# Designing a minibinder against Gp71

Our target is the protein Gp71, or possibly one domain of it. The site is a helical surface where two aromatic side chains sit among acidic and polar ones, with loops alongside. In what follows, both the structures and the effects on binding come from computation, and none has been measured.

Here is the target: MVFNSNPNRHARPKPAARRTSRVGRSVWRCLTMAVRITGEMNMDTVFAGDWLMSVCHGASHAAGWWNTPDGRDIADLIRNPASAVERMLAGALVAQKIALAHSELSEALEGHRKGLMDDHLPHRPMIEVELADAIIRIADLAGALNLDLGGAIAEKLAYNANRADHKPENRAKEGGKAY

And here is our starting binder, 64 residues long: MTKEERRDYREARKILRRIMRFKERNGLTFDEARAIARNLQRNGRIPVDFEEEELKAIFAELAR

This is the structural model for those sequences.
């Protein structure tokens, strides 16, 4: 897939990332559920994505990567900042984690361009290991943020499968990218 | 329980059975299967927020 469409995403998602009381908001709950159910989601994809997220974040947290030296939980700080300073810090920390994932993708590109094998896992191409590293970092951050990663992947895959501009015949018709 | 709560409970258990089948097919541990369930509870894809011990008991039941 080489098409990075920026069409109107108003089909999904609406800013309905709100929590309501189960008692007082049955109408809102119904509307939210209907909007979230688009296309056919593969539940094994949901489970696999959340499994990977839990494994990667669990390992990173167990290794101490989400604690300050004095034991403060950085993932909790990011989710629940208690001050204006902590909100700024949370923003910077999320941006840092995103930048680190970008660096792994940059290394994957270099490995691809140069046909390199990985230094630490020399039986694997560098692109394979660096793409895995990028995925590990992305899944770890998603876990720290308590994101619905598996669900988002499954929903996006179902959405993409039904879009006209992702089908091979339409890519050629619309001047689509081969890449 | 109300009618809505009974429906939510049935739906939740249906999803937990699917997680259990996924665990069995792919060789996950019970801890991993419960982690998937907790994530789905937190994000509203499972409409019941089971306590940890209740979730353990349900998965033990489904494993039979």
């Amino acid at each position: 897939m080489v098409f990075n469409s920026n069409p109107n995403r108003h089909a999904r998602p609406k800013p309905a990332a709100r929590r309501t009381s189960r008692v007082g908001r049955s109408v809102w709950r119904c509307l939210t559920m209907a909007v979230r159910i688009t296309g056919e989601m593969n539940m094994d994809t949901v489970f696999a994505g959340d499994w990977l997220m839990s494994v990667c974040h669990g390992a990173s947290h167990a290794a101490g990567w989400w604690n300050t030296p004095d034991g403060r939980d950085i993932a909790d700080l990011i989710r629940n900042p208690a001050s204006a300073v902590e909100r700024m810090l949370a923003g910077a920390l999320v941006a840092q984690k995103i930048a680190l994932a970008h660096s792994e993708l940059s290394e994957a590109l270099e490995g691809h361009r140069k046909g390199l094998m990985d230094d630490h896992l020399p039986h694997r191409p560098m692109i394979e290991v660096e793409l895995a590293d990028a995925i590990i970092r992305i899944a770890d951050l998603a876990g720290a943020l308590n994101l619905d990663l598996g669900g988002a992947i499954a929903e996006k895959l179902a959405y993409n499968a039904n879009r006209a501009d992702h089908k091979p015949e339409n890519r050629a018709k619309e001047g689509g990218k081969a890449y | 329980m109300t009618k809505e709560e009974r429906r939510d409970y049935r739906e939740a258990r249906k999803i937990l059975r699917r997680i259990m089948r996924f665990k069995e097919r792919n060789g996950l541990t019970f801890d991993e299967a419960r982690a998937i369930a907790r994530n789905l509870q937190r994000n509203g894809r499972i409409p019941v927020d089971f306590e940890e011990e209740e979730l353990k008991a349900i998965f033990a039941e489904l494993a039979r």

The binder meets the site mainly with two helices. From the first, R18, I19 and F22 gather around the target's F47. Binder N26, L28 and E32 line the target's W51, and I36, on the second helix, touches both rings. Just past that helix, binder R45 pairs with the target's D148.

We compare each candidate with the best design so far, which we call the reference. Every swap is in the binder.

1. We begin with F22→V, which is predicted to bind far worse. In the reference, this first-helix phenylalanine reaches across the target's D44, F47, A48 and W51. With valine, no reliable bound arrangement emerges. Valine is hydrophobic too, but probably too short to span the two target rings. We keep F22.

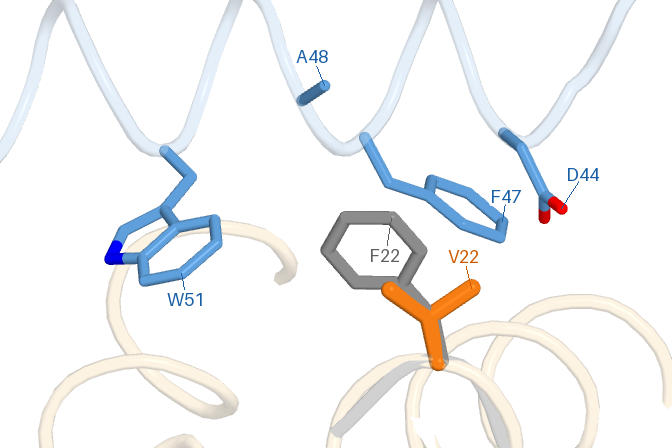
F22→V beside target D44, F47, A48 and W51, with the old side chain gray, the new one orange and target residues blue. In every panel, a dashed line is a polar contact in that particular model; the discussion ignores those that don't recur across predictions.

2. R18→A together with L28→M is predicted to bind better. On the first helix, alanine gives up arginine's contact with target M43 but still touches F47. In the loop between the helices, methionine lies against target W51, as leucine did. The binder resettles, and its R45 gains a salt bridge to target E155. Removing a long, charged side chain beside F47 may ease the fit, but we cannot separate the two swaps. This becomes the reference.

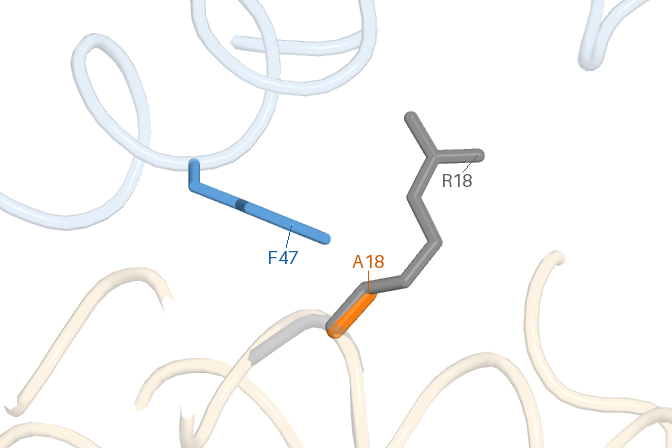
R18→A next to target F47.

3. I19→Q is predicted to be severely damaging. The first-helix isoleucine rests against target F47, and with glutamine the binder has no dependable placement. A polar amide is presumably a poor exchange for a hydrocarbon against that ring. I19 stays.

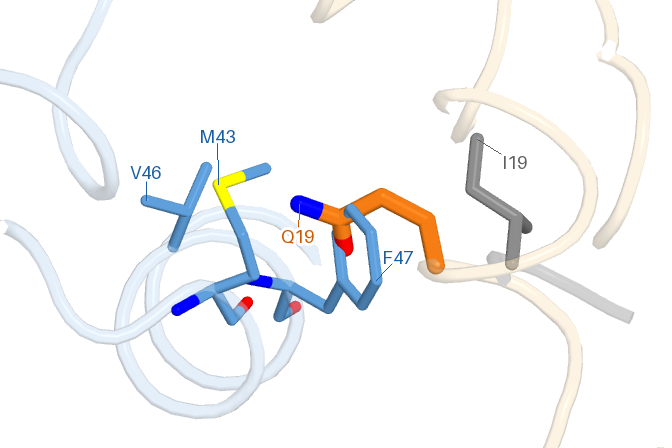
I19→Q with target M43, V46 and F47.

4. R7→K is predicted to be tolerated, with about the same result as the reference. The binder moves, but neither side chain holds a lasting contact with the target from this spot early in the first helix, and the charge is unchanged. The swap is not carried forward.

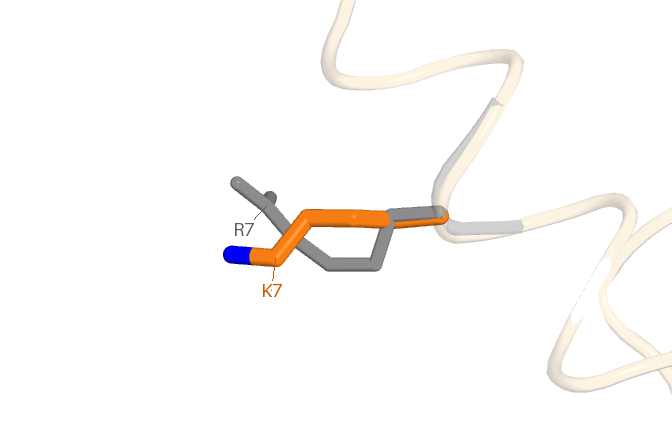
R7→K, with no target residue near enough to draw.

5. Now take E11→D with I19→V, a candidate predicted to bind worse. Position 11 had no consistent partner, and aspartate only grazes target R36. Valine still meets target F47, with one carbon fewer. As the binder shifts, its N39 picks up target M53 and its R45 picks up I37, but its E32 loses a hydrogen bond to W51. Position 19 may need isoleucine's bulk as well as its hydrophobicity, though D11 could share the blame. We keep neither.

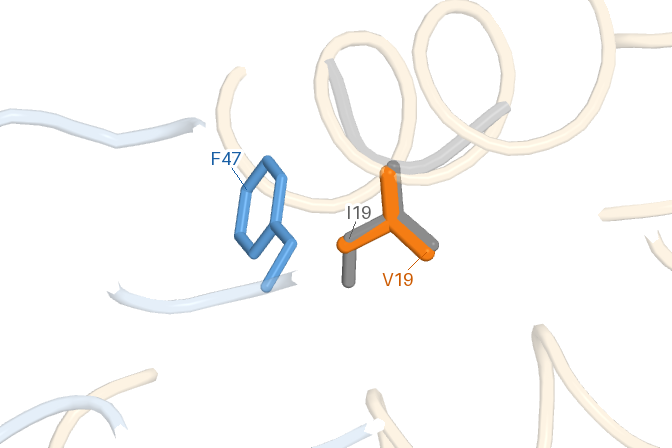
I19→V against target F47.

6. The prediction for E32→I plus L40→H is much worse binding. Both sit on the second helix, where E32 touches and hydrogen-bonds to target W51, and L40 leans on target F47. The candidate yields no trustworthy complex. Isoleucine cannot accept that hydrogen bond, and histidine brings polarity to a hydrophobic contact, so either could be responsible. The reference stands.

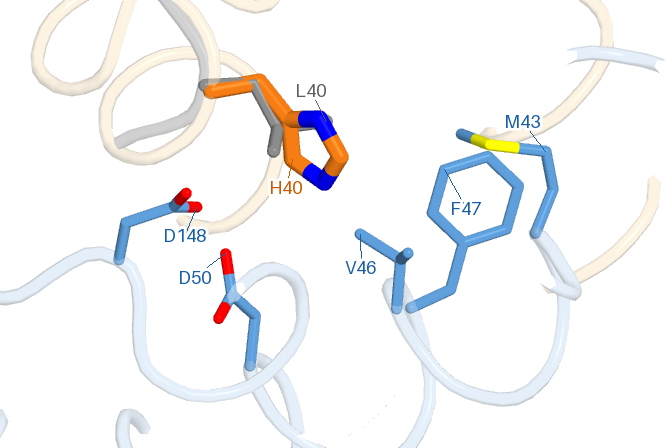
L40→H among target M43, V46, F47, D50 and D148.

7. M28→S and R45→K, both in loops, are together predicted to be very damaging. Serine still touches target W51, but offers much less surface. R45 lay against target M41, D148 and G151 and formed salt bridges with both D148 and E155. In the shifted complex, lysine retains only the D148 bridge. Charge alone may not replace arginine's broad guanidinium group, although the serine could matter too. Both are dropped.

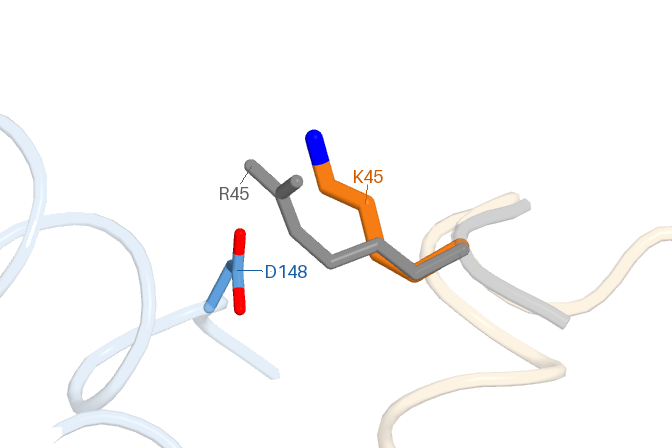
R45→K near target D148.

8. With E32→S and R42→F, the candidate is predicted to bind far worse. In the reference, these second-helix residues hydrogen-bond to target W51 and N146, respectively. Now no convincing bound structure appears. Serine may be too short to reach, and phenylalanine has no polar group to offer, but we cannot say which counts more. We retain E32 and R42.

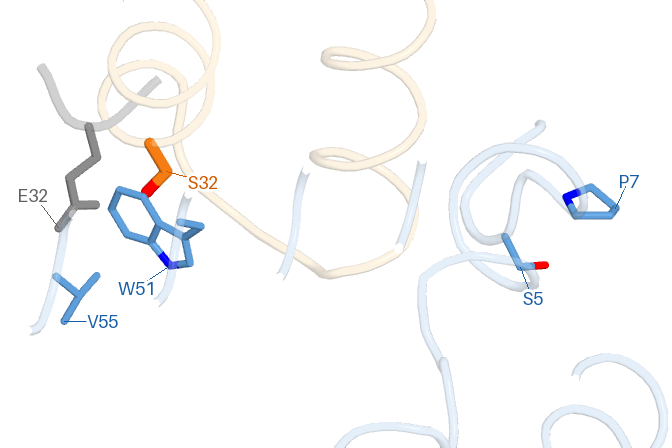
E32→S with target S5, P7, W51 and V55.

9. L40→F, on its own, is predicted to be strongly damaging. The ring actually touches target V46 as well as F47, but the binder is displaced. Its N39 loses hydrogen bonds to target D50 and the L147 backbone, and its N43 loses one to the N146 backbone. They bond instead to target S54 and D148, respectively. The likely lesson is that extra bulk here disturbs the neighboring polar contacts. Leucine stays.

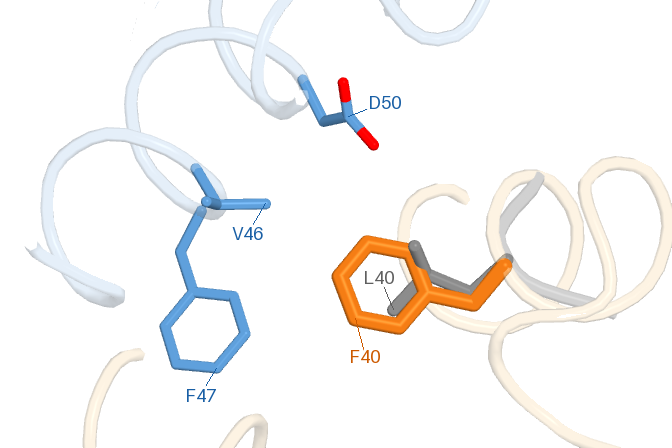
L40→F beside target V46, F47 and D50.

10. Combining F22→V with R42→F gives a candidate predicted to bind much worse. It gives up the ring spanning target F47 and W51, along with the arginine bonded to N146, and cannot be placed with any confidence. F22→V had that effect alone, so we learn little about position 42. The reference is unchanged.

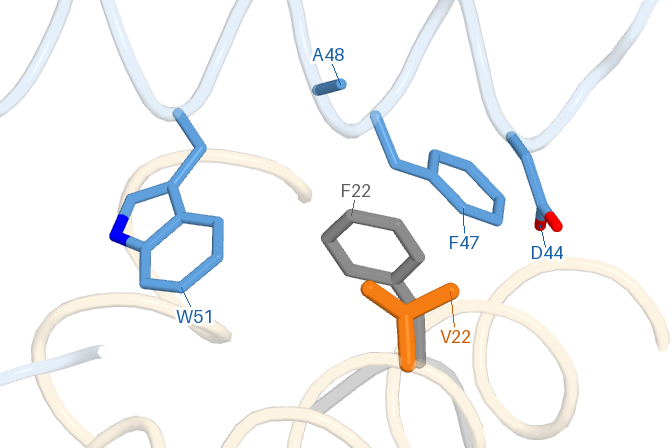
F22→V with target D44, F47, A48 and W51.

11. A18→E with R45→Y is predicted to be highly damaging. Glutamate still contacts target F47, but puts a charge beside it. Tyrosine lies against target V35, I37 and D148 and hydrogen-bonds to D148, yet it cannot make arginine's salt bridges. The binder shifts, and its N39 and N43 lose the same bonds as in candidate 9, with N39 again turning to target S54. Either swap might drive this, and neither is kept.

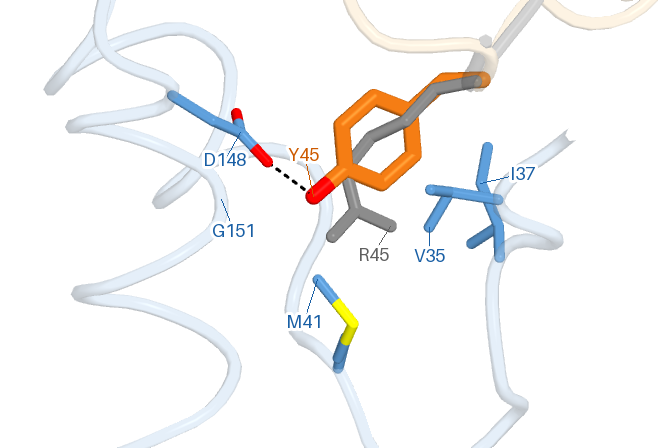
R45→Y among target V35, I37, M41, D148 and G151.

12. For N39→R, we again get a prediction of far worse binding. The second-helix asparagine bonds to target D50 and the L147 backbone. Arginine reaches instead to target M53, S54 and the G143 backbone. Meanwhile, binder R42 and R45 lose their close fit against target N146 and D148, and binder N43 trades the N146 backbone for D148. A short amide seems to suit this space better than a long cation, even beside an acid. N39 remains.

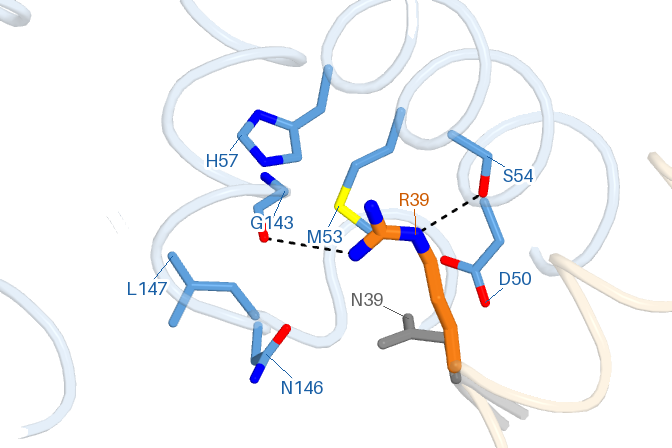
N39→R with target D50, M53, S54, G143, N146 and L147.

13. R42→P is predicted to bind far worse. Arginine's contact and hydrogen bond with target N146 are given up, and no credible complex results. Proline also lacks the backbone NH that a helix uses, so it may distort the end of the second helix. We stay with arginine.

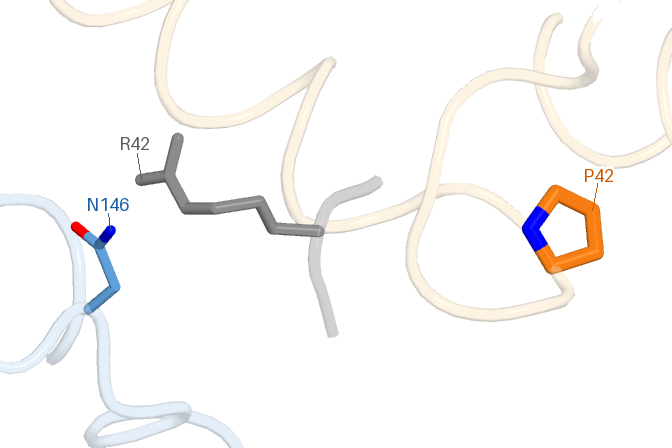
R42→P near target N146.

14. R10→Y is predicted to be advantageous. Neither residue keeps in contact with the target, so the effect appears to be indirect. The binder repositions, and other parts of its first helix engage: D8 and E11 form salt bridges with target R36, and I15 meets target I37. Perhaps removing a positive charge frees those acids to pair with R36, though the contacts do not establish the cause. This is our new reference.

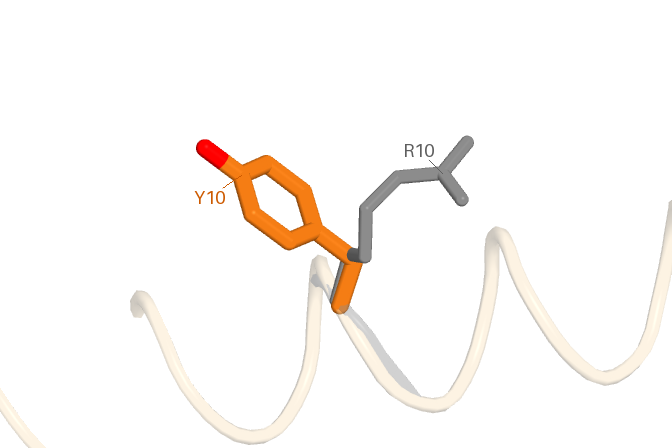
R10→Y, with no target residue within drawing range.

15. D8→L paired with L40→Q is predicted to bind much worse. Leucine cannot keep the salt bridge from position 8 to target R36. L40 now touches target V46 and F47, whereas glutamine lets go of V46, keeps F47 and hydrogen-bonds to D50. Binder N39 and N43 gain bonds to target S54 and D148, but binder E11 loses R36, and I15 loses I37 and F47. The first helix seems to loosen, through one swap or both. We discard them.

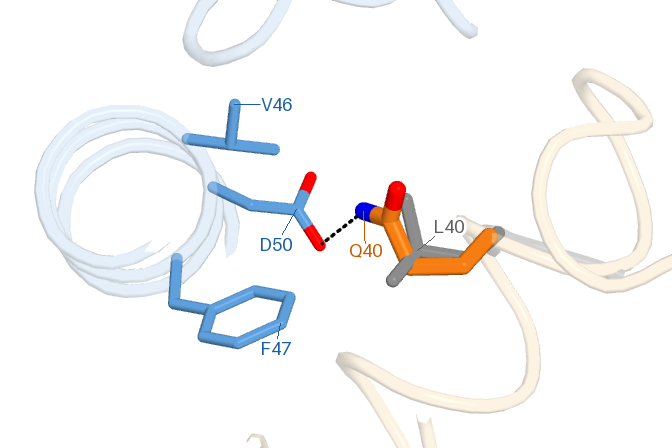
L40→Q beside target V46, F47 and D50.

16. R25→L with E32→N is predicted to be damaging. On the first helix, leucine forfeits the salt bridge to target D44 and finds no regular partner. Asparagine still touches target W51, but its hydrogen bond goes to S54. Binder N39 gains target M53, while binder E11 and I15 lose the same contacts as in candidate 15. Both original polar links may help position the binder, though their effects are not separated. The reference holds.

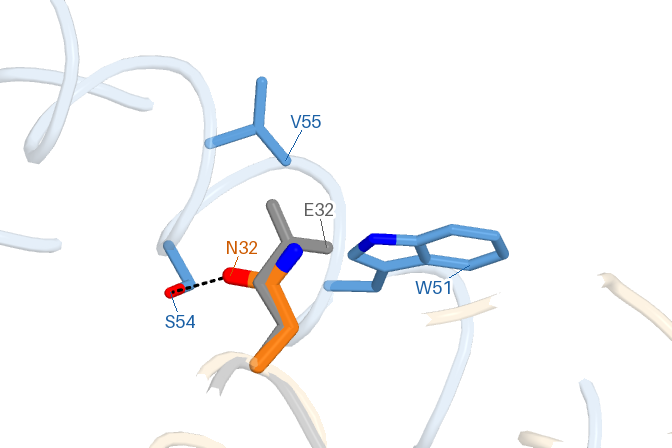
E32→N with target W51, S54 and V55.

The best design overall is candidate 14, carrying R10→Y, R18→A and L28→M, and it is predicted to bind far better than the start, with a confidently modelled interface.

Its sequence is: MTKEERRDYYEARKILRAIMRFKERNGMTFDEARAIARNLQRNGRIPVDFEEEELKAIFAELAR

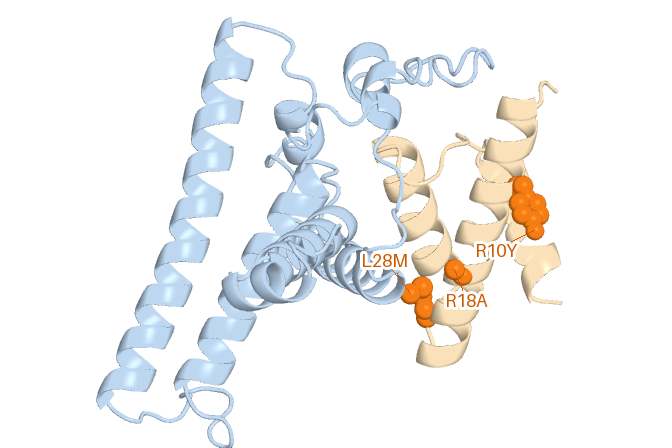
The final complex, with the target pale blue, the binder pale orange and side chains that differ from the start as orange spheres.

So what does Gp71 want from a binder? The predictions favor a closely fitted hydrophobic cover for the target's F47 and W51. That means a large aromatic at binder position 22, isoleucine at 19 and leucine at 40, supported by I15 and I36. Alanine at 18 and methionine at 28 are favored as a pair.

Around that core, they favor polar side chains of the appropriate reach. Binder R25 pairs with target D44, and binder R45 with D148 and E155. Binder E32 bonds to target W51, N39 to D50 and the L147 backbone, and R42 and N43 to N146. Acids at binder positions 8 and 11 meet target R36, with tyrosine preferred to arginine at 10. Many of these roles are inferred from contacts or paired swaps only.

The predictions argue against shrinking position 22, putting polar groups at 19 or 40, enlarging 39 or 40, and placing proline at 42. On this surface, a swap that adds a contact can still be unfavorable when it disturbs the contacts around it.